User: How can a small helical binder cover exposed hydrophobic side chains on a set of strands while also accommodating the charged arginines and lysine around them? My target is a transcription factor zinc-finger domain-containing protein, and my design is a 63-residue minibinder.

Target sequence: MAPPEVESKIAPPLVNCVQCEGMLPQGLGEIECVLCGAMCRVTHQPTVDALFNEKVQCPICMTVVEAGTDQRPVDLTCGACSGIFTLKEKIAKVEIQCPSCEANLRIRPRPGKRELTCPGCQNSFNVTF

Starting binder: SAYSRFFDIFMDAQEAIEPGDVTEAELEAIFDEMRATGAEPAFSAKNEDILRKLWAKVKAANQ

Here is the predicted structure of the unmutated complex.
């Protein structure tokens, strides 16, 4: 049985590749650009500190605990109930508008060009990050 | 709202994003609420059909 999961409230920053300037996959540390293959180091100490000190509610006993680590995902042991739960990385999303019906859509900004279908009007459109 | 939640799930599913925190029961509850509150039942049924097909595709890819 997998541990219960809680999503972090802090997402790493969205950063552009130093070589091709396309958007990097979300993350901290050494990140490979999926567009050009360059290895980039994403460092942002305020985000690291915020992740380390993040307060999360244990999903088992509802006690608020501190993460004590900047790793996401990470399995944590609750100090109050000894239960184990997974604190998973927050997926950053951005808002865009459907060009046909102007519905607001929240998407994960993945690098590259792709075709999306709007659930409001069922028209397809391209998005590039 | 059920519409906002449905839109988020729809966008994730078409990109084959892992369905880890969305259950079959949650999907059925969203569809029930959209049917109960929709001013345009045909729109709700069309969206339900599309998402069911996308969801089946995501589940198959993750098995």
């Amino acid at each position: 049985m997998a541990p219960p999961e809680v999503e972090s409230k802090i997402a790493p920053p969205l950063v552009n590749c130093v070589q091709c300037e396309g958007m990097l996959p979300q993350g901290l540390g050494e990140i490979e650009c999926v567009l050009c293959g360059a290895m980039c180091r994403v460092t942002h100490q305020p985000t690291v500190d915020a992740l380390f000190n993040e307060k999360v509610q244990c999903p088992i006993c509802m006690t608020v605990v501190e993460a004590g680590t900047d790793q996401r995902p990470v399995d944590l042991t609750c100090g109050a109930c000894s239960g184990i739960f997974t604190l998973k990385e927050k997926i950053a999303k951005v808002e865009i508008q459907c060009p046909s019906c102007e519905a607001n859509l929240r998407i994960r900004p993945r690098p590259g060009k792709r075709e999306l279908t709007c659930p409001g009007c069922q028209n397809s459109f391209n998005v590039t990050f | 709202s059920a519409y906002s939640r449905f839109f988020d799930i729809f966008m994730d599913a078409q990109e084959a994003i892992e369905p880890g925190d969305v259950t079959e029961a949650e999907l059925e509850a969203i569809f029930d609420e959209m049917r109960a509150t929709g001013a345009e039942p045909a729109f709700s049924a069309k969206n339900e059909d599309i998402l069911r097909k996308l969801w089946a595709k995501v589940k198959a890819a993750n098995q």

Reply: It has to bury nonpolar surface without leaving polar groups stranded. In the binder's first helix, F7, F10 and M11 together cover target L105, I107, L116 and P119. Binder D8, D12 and E15 form salt bridges with target R106, K93 and R114, respectively, and the third helix meets target P119, G120 and Q122. All structures and binding effects here are computed, not measured.

User: Should I expect M11Q+E15W in the binder to leave binding intact, or change it?

Reply: Change it, much for the worse, in the prediction. Binder M11 lies against target L105, I107, L116 and P119, while E15 pairs with target R114. The variant cannot be placed reliably, so its contacts are unknown. A polar amide in a hydrophobic patch and a lost negative charge are both plausible causes.

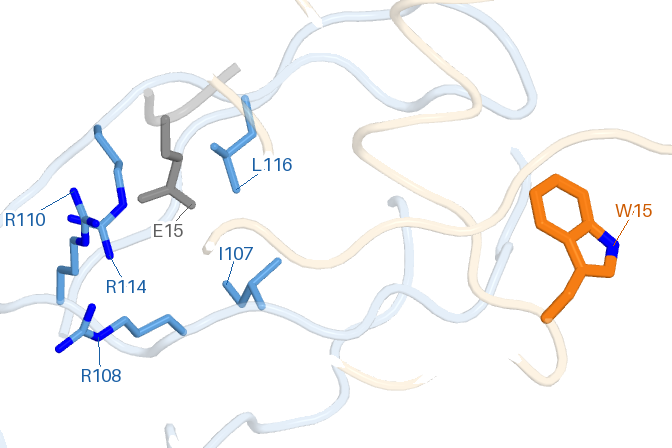
E15W laid onto the earlier pose, with the old side chain gray, the new one orange, and target I107, R108, R110, R114 and L116 blue. Here and below, any dashes link polar atoms that lie close in one sampled model; a bond that most other predictions lack is treated as absent in the text.

User: Is binding preserved, improved, or reduced following E15D+E18L?

Reply: Predicted to be preserved. The shorter D15 keeps the salt bridge to target R114 and the backbone hydrogen bond to R110, but it and binder Q14 both lose packing against target L116. Neither residue at binder position 18 has a lasting contact. The starting binder remains the best design so far.

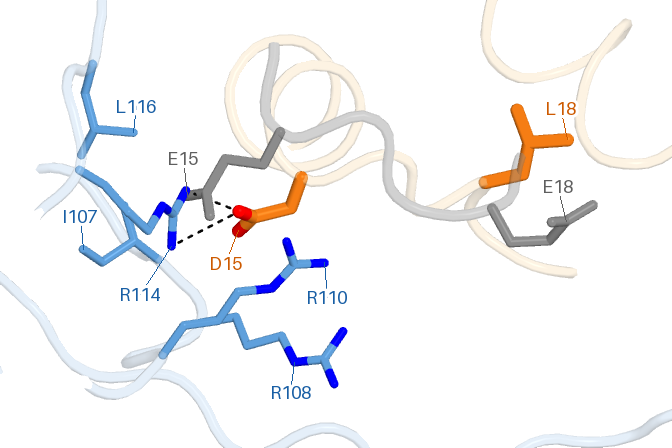
E15D+E18L with target R108, R110, R114 and L116.

User: Assume F10D is introduced. Is binding predicted to drop?

Reply: Yes, it is predicted to drop sharply. The binder's F10 ring rests against target P119, and with aspartate no dependable bound arrangement emerges. Aromatic faces pair well with proline rings, whereas a carboxylate there would probably shed water for little return.

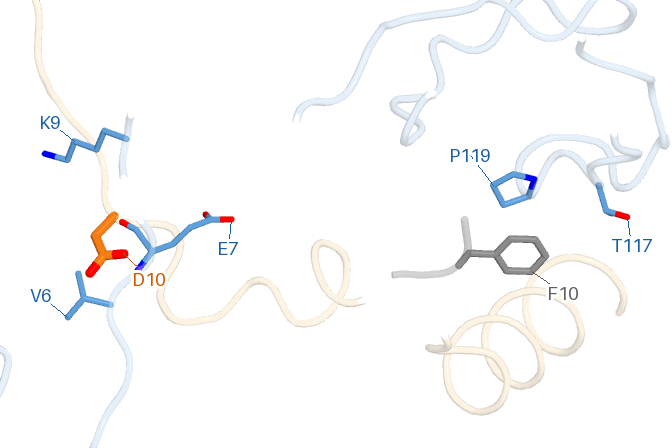
F10D laid onto the earlier pose, near target T117 and P119.

User: Tell me whether the F6W variant gains or loses affinity.

Reply: It gains predicted affinity. Binder F6 only grazes target P119, whereas the larger tryptophan settles against it, which likely explains the gain. Binder N47 and I50 also gain packing against target P119 and T117, respectively, while binder E15 shifts from target R114 to R110. F6W is carried forward.

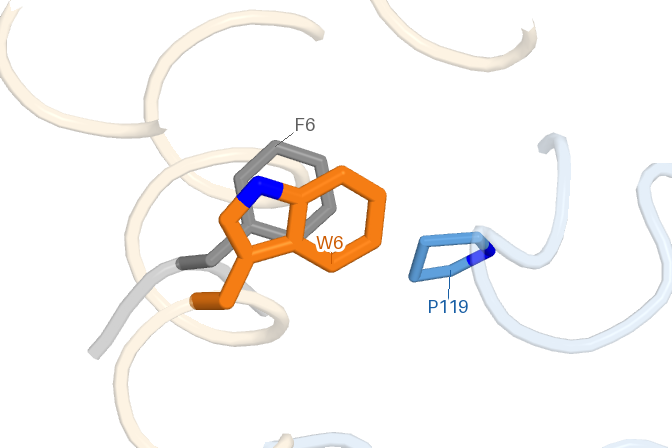
F6W beside target P119.

User: With W6 in place, does E15D+E18L weaken or strengthen the association?

Reply: Strengthens it, as modelled. Binder E15 now forms a salt bridge only with target R110, whereas D15 pairs with both R110 and R114. Binder position 18 merely trades a glancing contact with target E115 for one with R114, and binder Q14 loses packing against target T117.

The extra salt bridge is a plausible cause, though neither edit is isolated. The same pair is neutral in the starting binder, so its value depends on the surrounding sequence. Both edits join the best design so far.

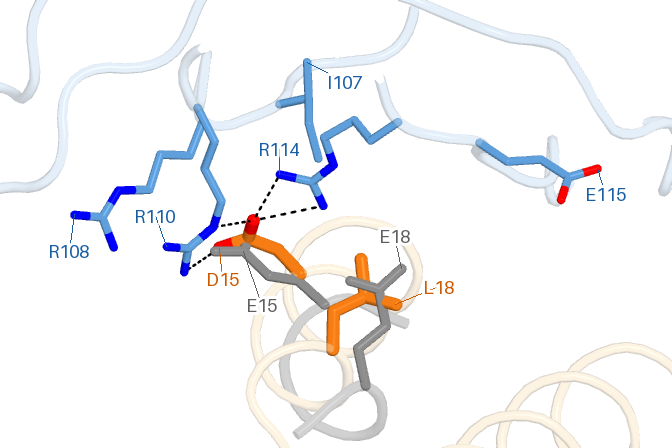
E15D+E18L with target R110, R114 and E115.

User: Does W6Y+D8W weaken the interaction?

Reply: Yes, the predicted interaction weakens greatly. Binder Y6 still lies against target P119 and adds a hydrogen bond to its backbone. W8 leans on target R106 but cannot replace D8's salt bridge. Binder Q14 and I50 also lose packing against target L116 and T117. The lost charge pair may matter most, but the smaller ring could contribute.

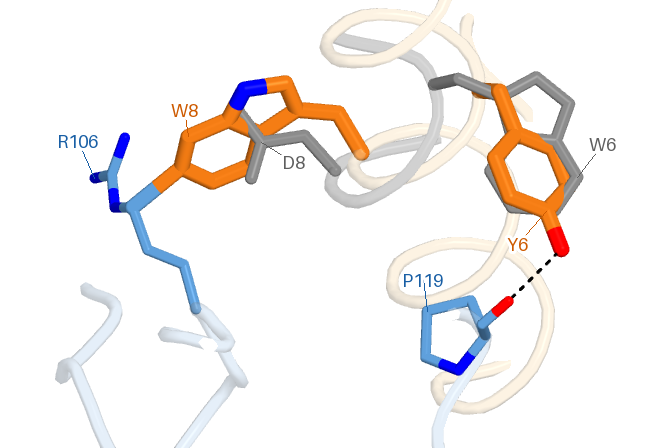
W6Y+D8W with target R106 and P119.

User: Should I expect F10L to leave binding intact, or change it?

Reply: Expect a large change for the worse. Binder F10 covers target P119, and with leucine the binder finds no convincing placement. Since leucine is also nonpolar, hydrophobicity alone appears insufficient here.

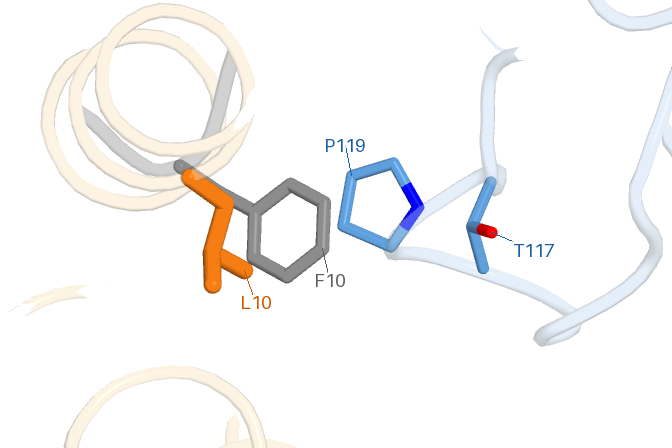
F10L near target T117 and P119.

User: Is binding preserved, improved, or reduced following F10V?

Reply: Greatly reduced, by prediction. Replacing the ring against target P119 with a short, branched side chain again leaves the complex uncertain. Together, aspartate, leucine and valine suggest that this position needs phenylalanine's reach or flat face.

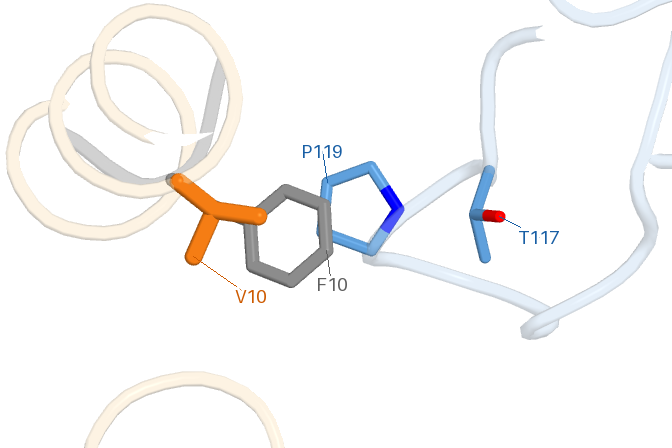
F10V near target T117 and P119.

User: Assume M11L+D12E+P19V is introduced. Is binding predicted to drop?

Reply: No, it is predicted to rise. Binder L11 keeps methionine's contacts with target L105, I107 and P119, and binder E12 keeps the salt bridge to target K93. V19 sits against target R110, which proline only skims. That closer fit may help, as may leucine's lower flexibility, but the credit cannot be divided. All three edits are carried forward.

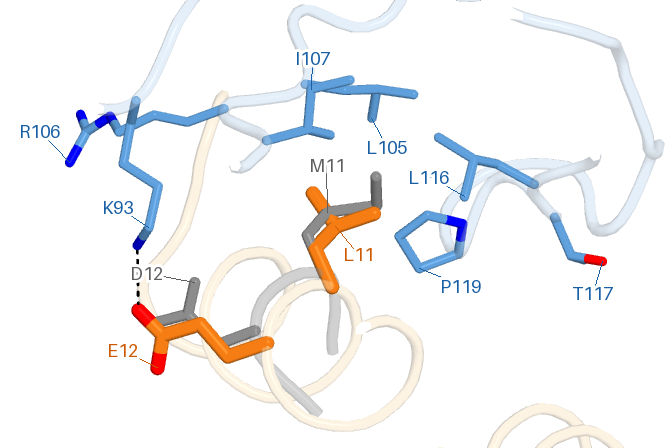
M11L+D12E with target K93, L105, I107 and P119.

User: Tell me whether Y3Q+D8W+N47V gains or loses affinity.

Reply: It loses a great deal of predicted affinity. Binder Y3, in a loop, lies along target N104 and R106, whereas Q3 offers a hydrogen bond to the N104 backbone. W8 again forfeits the salt bridge to target R106, and V47 loses asparagine's hydrogen bonds to target Q122 and the P119 backbone. Any of these losses could contribute.

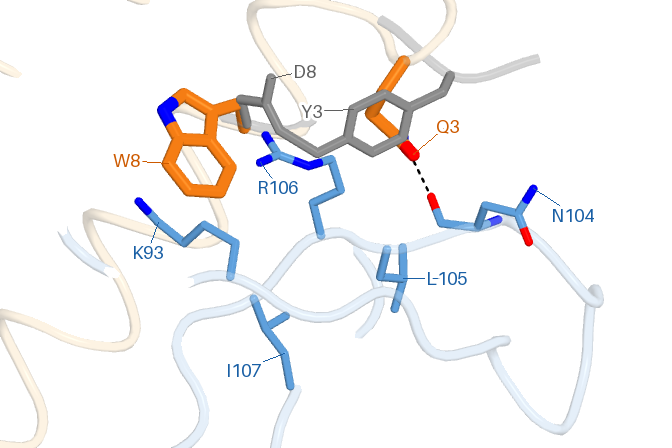
Y3Q+D8W with target N104, L105 and R106.

User: Does the K53E variant weaken or strengthen the association?

Reply: Neither, as computed. Position 53, in the binder's third helix, has no persistent target contact as lysine or glutamate, which probably explains why reversing its charge matters little. The edit is not kept.

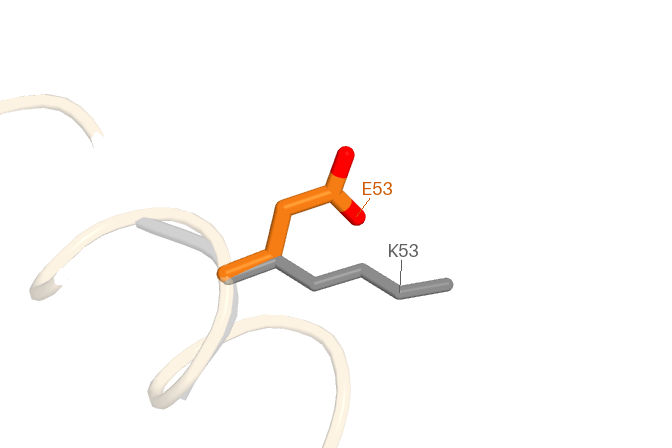
K53E, with no target residue near enough to draw.

User: Does D15F weaken the interaction?

Reply: Yes, the modelled interaction is much weaker. F15 lies against target R110, R114 and L116, but loses aspartate's salt bridges to both arginines. Binder E12 switches from target K93 to R110, and binder V19 loses its contact with that arginine. Added nonpolar contact apparently cannot replace charge pairing at this basic edge.

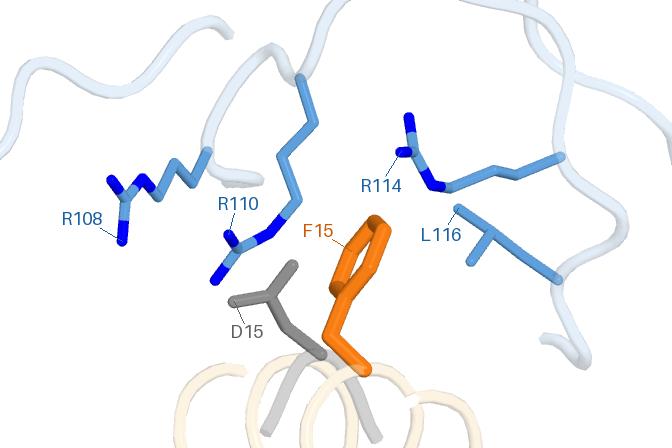
D15F with target R108, R110, R114 and L116.

User: Should I expect L11F+K46R to leave binding intact, or change it?

Reply: Expect it to change, far for the worse. Binder L11 fits among target L105, I107 and P119, and binder K46 rests on target Q122. The variant has no trustworthy bound structure. A rigid ring may crowd the hydrophobic patch, though the arginine could share the blame.

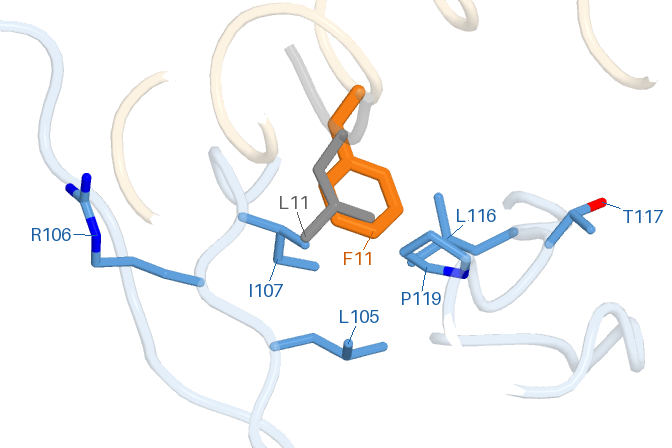
L11F with target L105, I107, L116 and P119.

User: Is binding preserved, improved, or reduced following D8T+L11K?

Reply: Predicted binding is severely reduced. The edits remove the acid paired with target R106 and put a positive charge where leucine meets target L105, I107 and P119. Both seem ill suited to a hydrophobic patch with a basic rim, but there is no reliable complex to check this against.

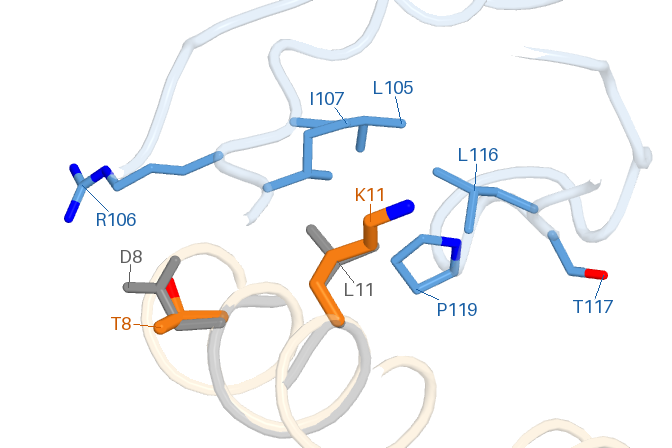
D8T+L11K laid onto the earlier pose, with target L105, R106, I107 and P119.

User: Assume S1K+Q14W is introduced. Is binding predicted to drop?

Reply: Yes, it is predicted to drop steeply. Binder S1 only brushes target C101, E102 and A103, while binder Q14 lies against target L116 and hydrogen bonds to the T117 backbone. The variant's placement is unresolved. Tryptophan may fit that strand poorly, although its effect is not separated from the lysine's.

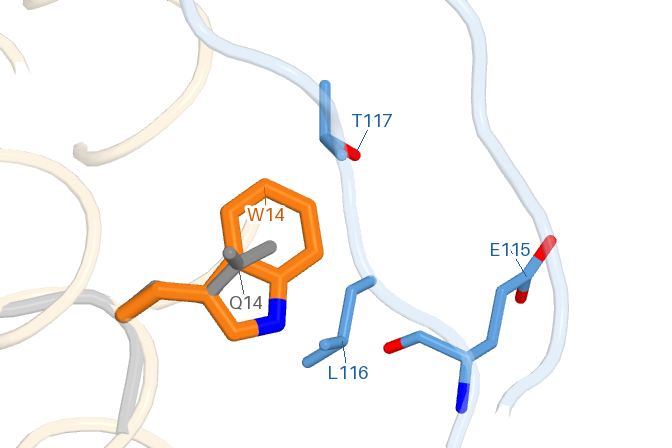
Q14W laid onto the earlier pose, with target E115, L116 and T117.

User: Tell me whether the V19P variant gains or loses affinity.

Reply: It loses predicted affinity by a wide margin. Restoring proline removes valine's contact with target R110, and binder D15 loses its packing against target R108. This reversal isolates position 19 and supports keeping valine. Proline, which lacks a backbone NH, may also disturb the local helix geometry.

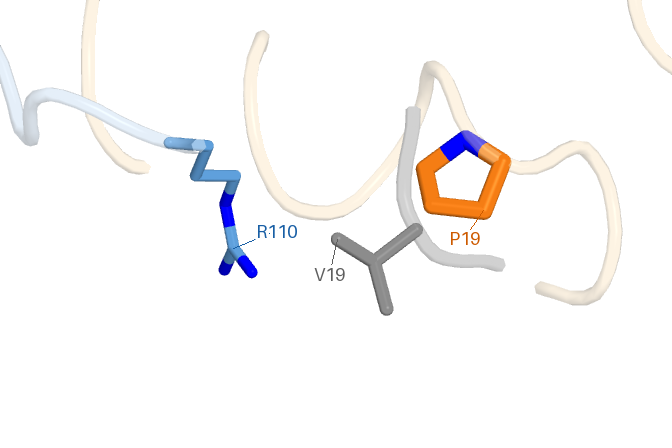
V19P beside target R110.

User: Does Y3N+Q14N+V19Y weaken or strengthen the association?

Reply: Weakens it considerably, in the prediction. Binder N3 swaps tyrosine's packing for a hydrogen bond to the target's N104 backbone. Binder N14, one carbon shorter than glutamine, loses the hydrogen bond to target T117 and hardly reaches L116. Y19 spans target R110 and R114, but any benefit from that seems outweighed.

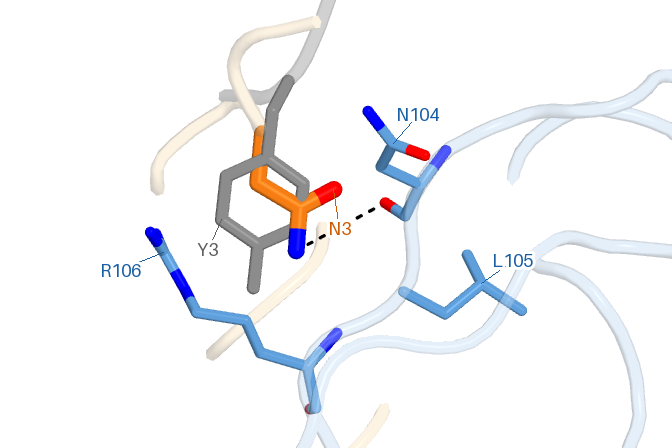
Y3N with target N104, L105 and R106.

User: Does Y3E+Q14Y weaken the interaction?

Reply: Yes, it is predicted to weaken it, though less severely. Binder E3 loses the ring's contacts with target N104 and R106 and forms no steady salt bridge in exchange. Binder Y14 lies against target L116 and T117 and still hydrogen bonds to T117, which may soften the loss. The two effects cannot be separated.

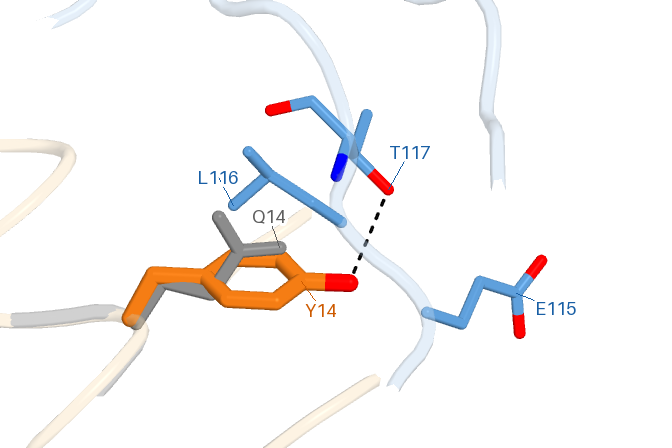
Q14Y with target E115, L116 and T117.

User: Should I expect F43Y+N47G to leave binding intact, or change it?

Reply: Expect it to stay about intact. Binder G47 gives up asparagine's contacts with target P119 and Q122, and binder K46 also leaves Q122. Y43 trades phenylalanine's contact with target G120 for a hydrogen bond to the P119 backbone, possibly replacing the one from binder N47. Neither edit is kept.

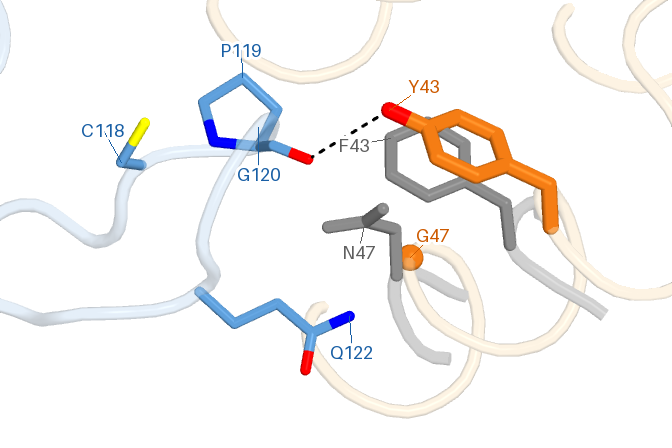
F43Y+N47G with target P119, G120 and Q122.

User: Which design is best overall?

Reply: The one carrying F6W+M11L+D12E+E15D+E18L+P19V. It is predicted to bind far better than the starting binder, and its interface is modelled with confidence.

Final binder: SAYSRWFDIFLEAQDAILVGDVTEAELEAIFDEMRATGAEPAFSAKNEDILRKLWAKVKAANQ

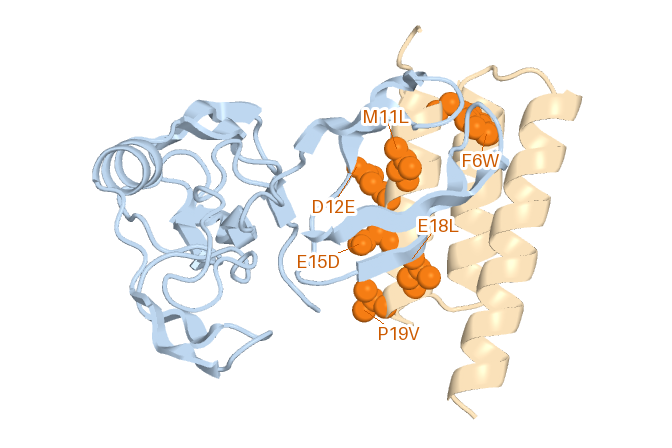
The whole final complex, with the target pale blue, the binder pale orange, and side chains that differ from the start as orange spheres.

User: What does this target want from a binder?

Reply: The predictions favor a hydrophobic center built around target P119, L105 and I107. On the binder, that means tryptophan at 6, phenylalanine at 10 and a nonpolar, nonaromatic side chain such as leucine at 11. Binder F7 also sits there, though it is never varied.

Around that center, they favor acids facing the target's basic residues: binder D8 with target R106, E12 with K93, and D15 with both R110 and R114. Binder V19 adds packing against target R110, and binder Y3 against target N104 and R106. Binder Q14 and N47 hydrogen bond to the target backbone at T117 and P119, although tyrosine at 43 may be able to supply the latter bond. Binder F43, K46 and I50 complete the cover over target G120, Q122 and T117.

The clearest things to avoid, each seen as a single edit, are a smaller nonaromatic residue at 10, phenylalanine in place of the acid at 15, and proline at 19. Combined edits argue more tentatively against polar or aromatic residues at 11, losing the acid at 8 or the ring at 3, and replacing glutamine at 14.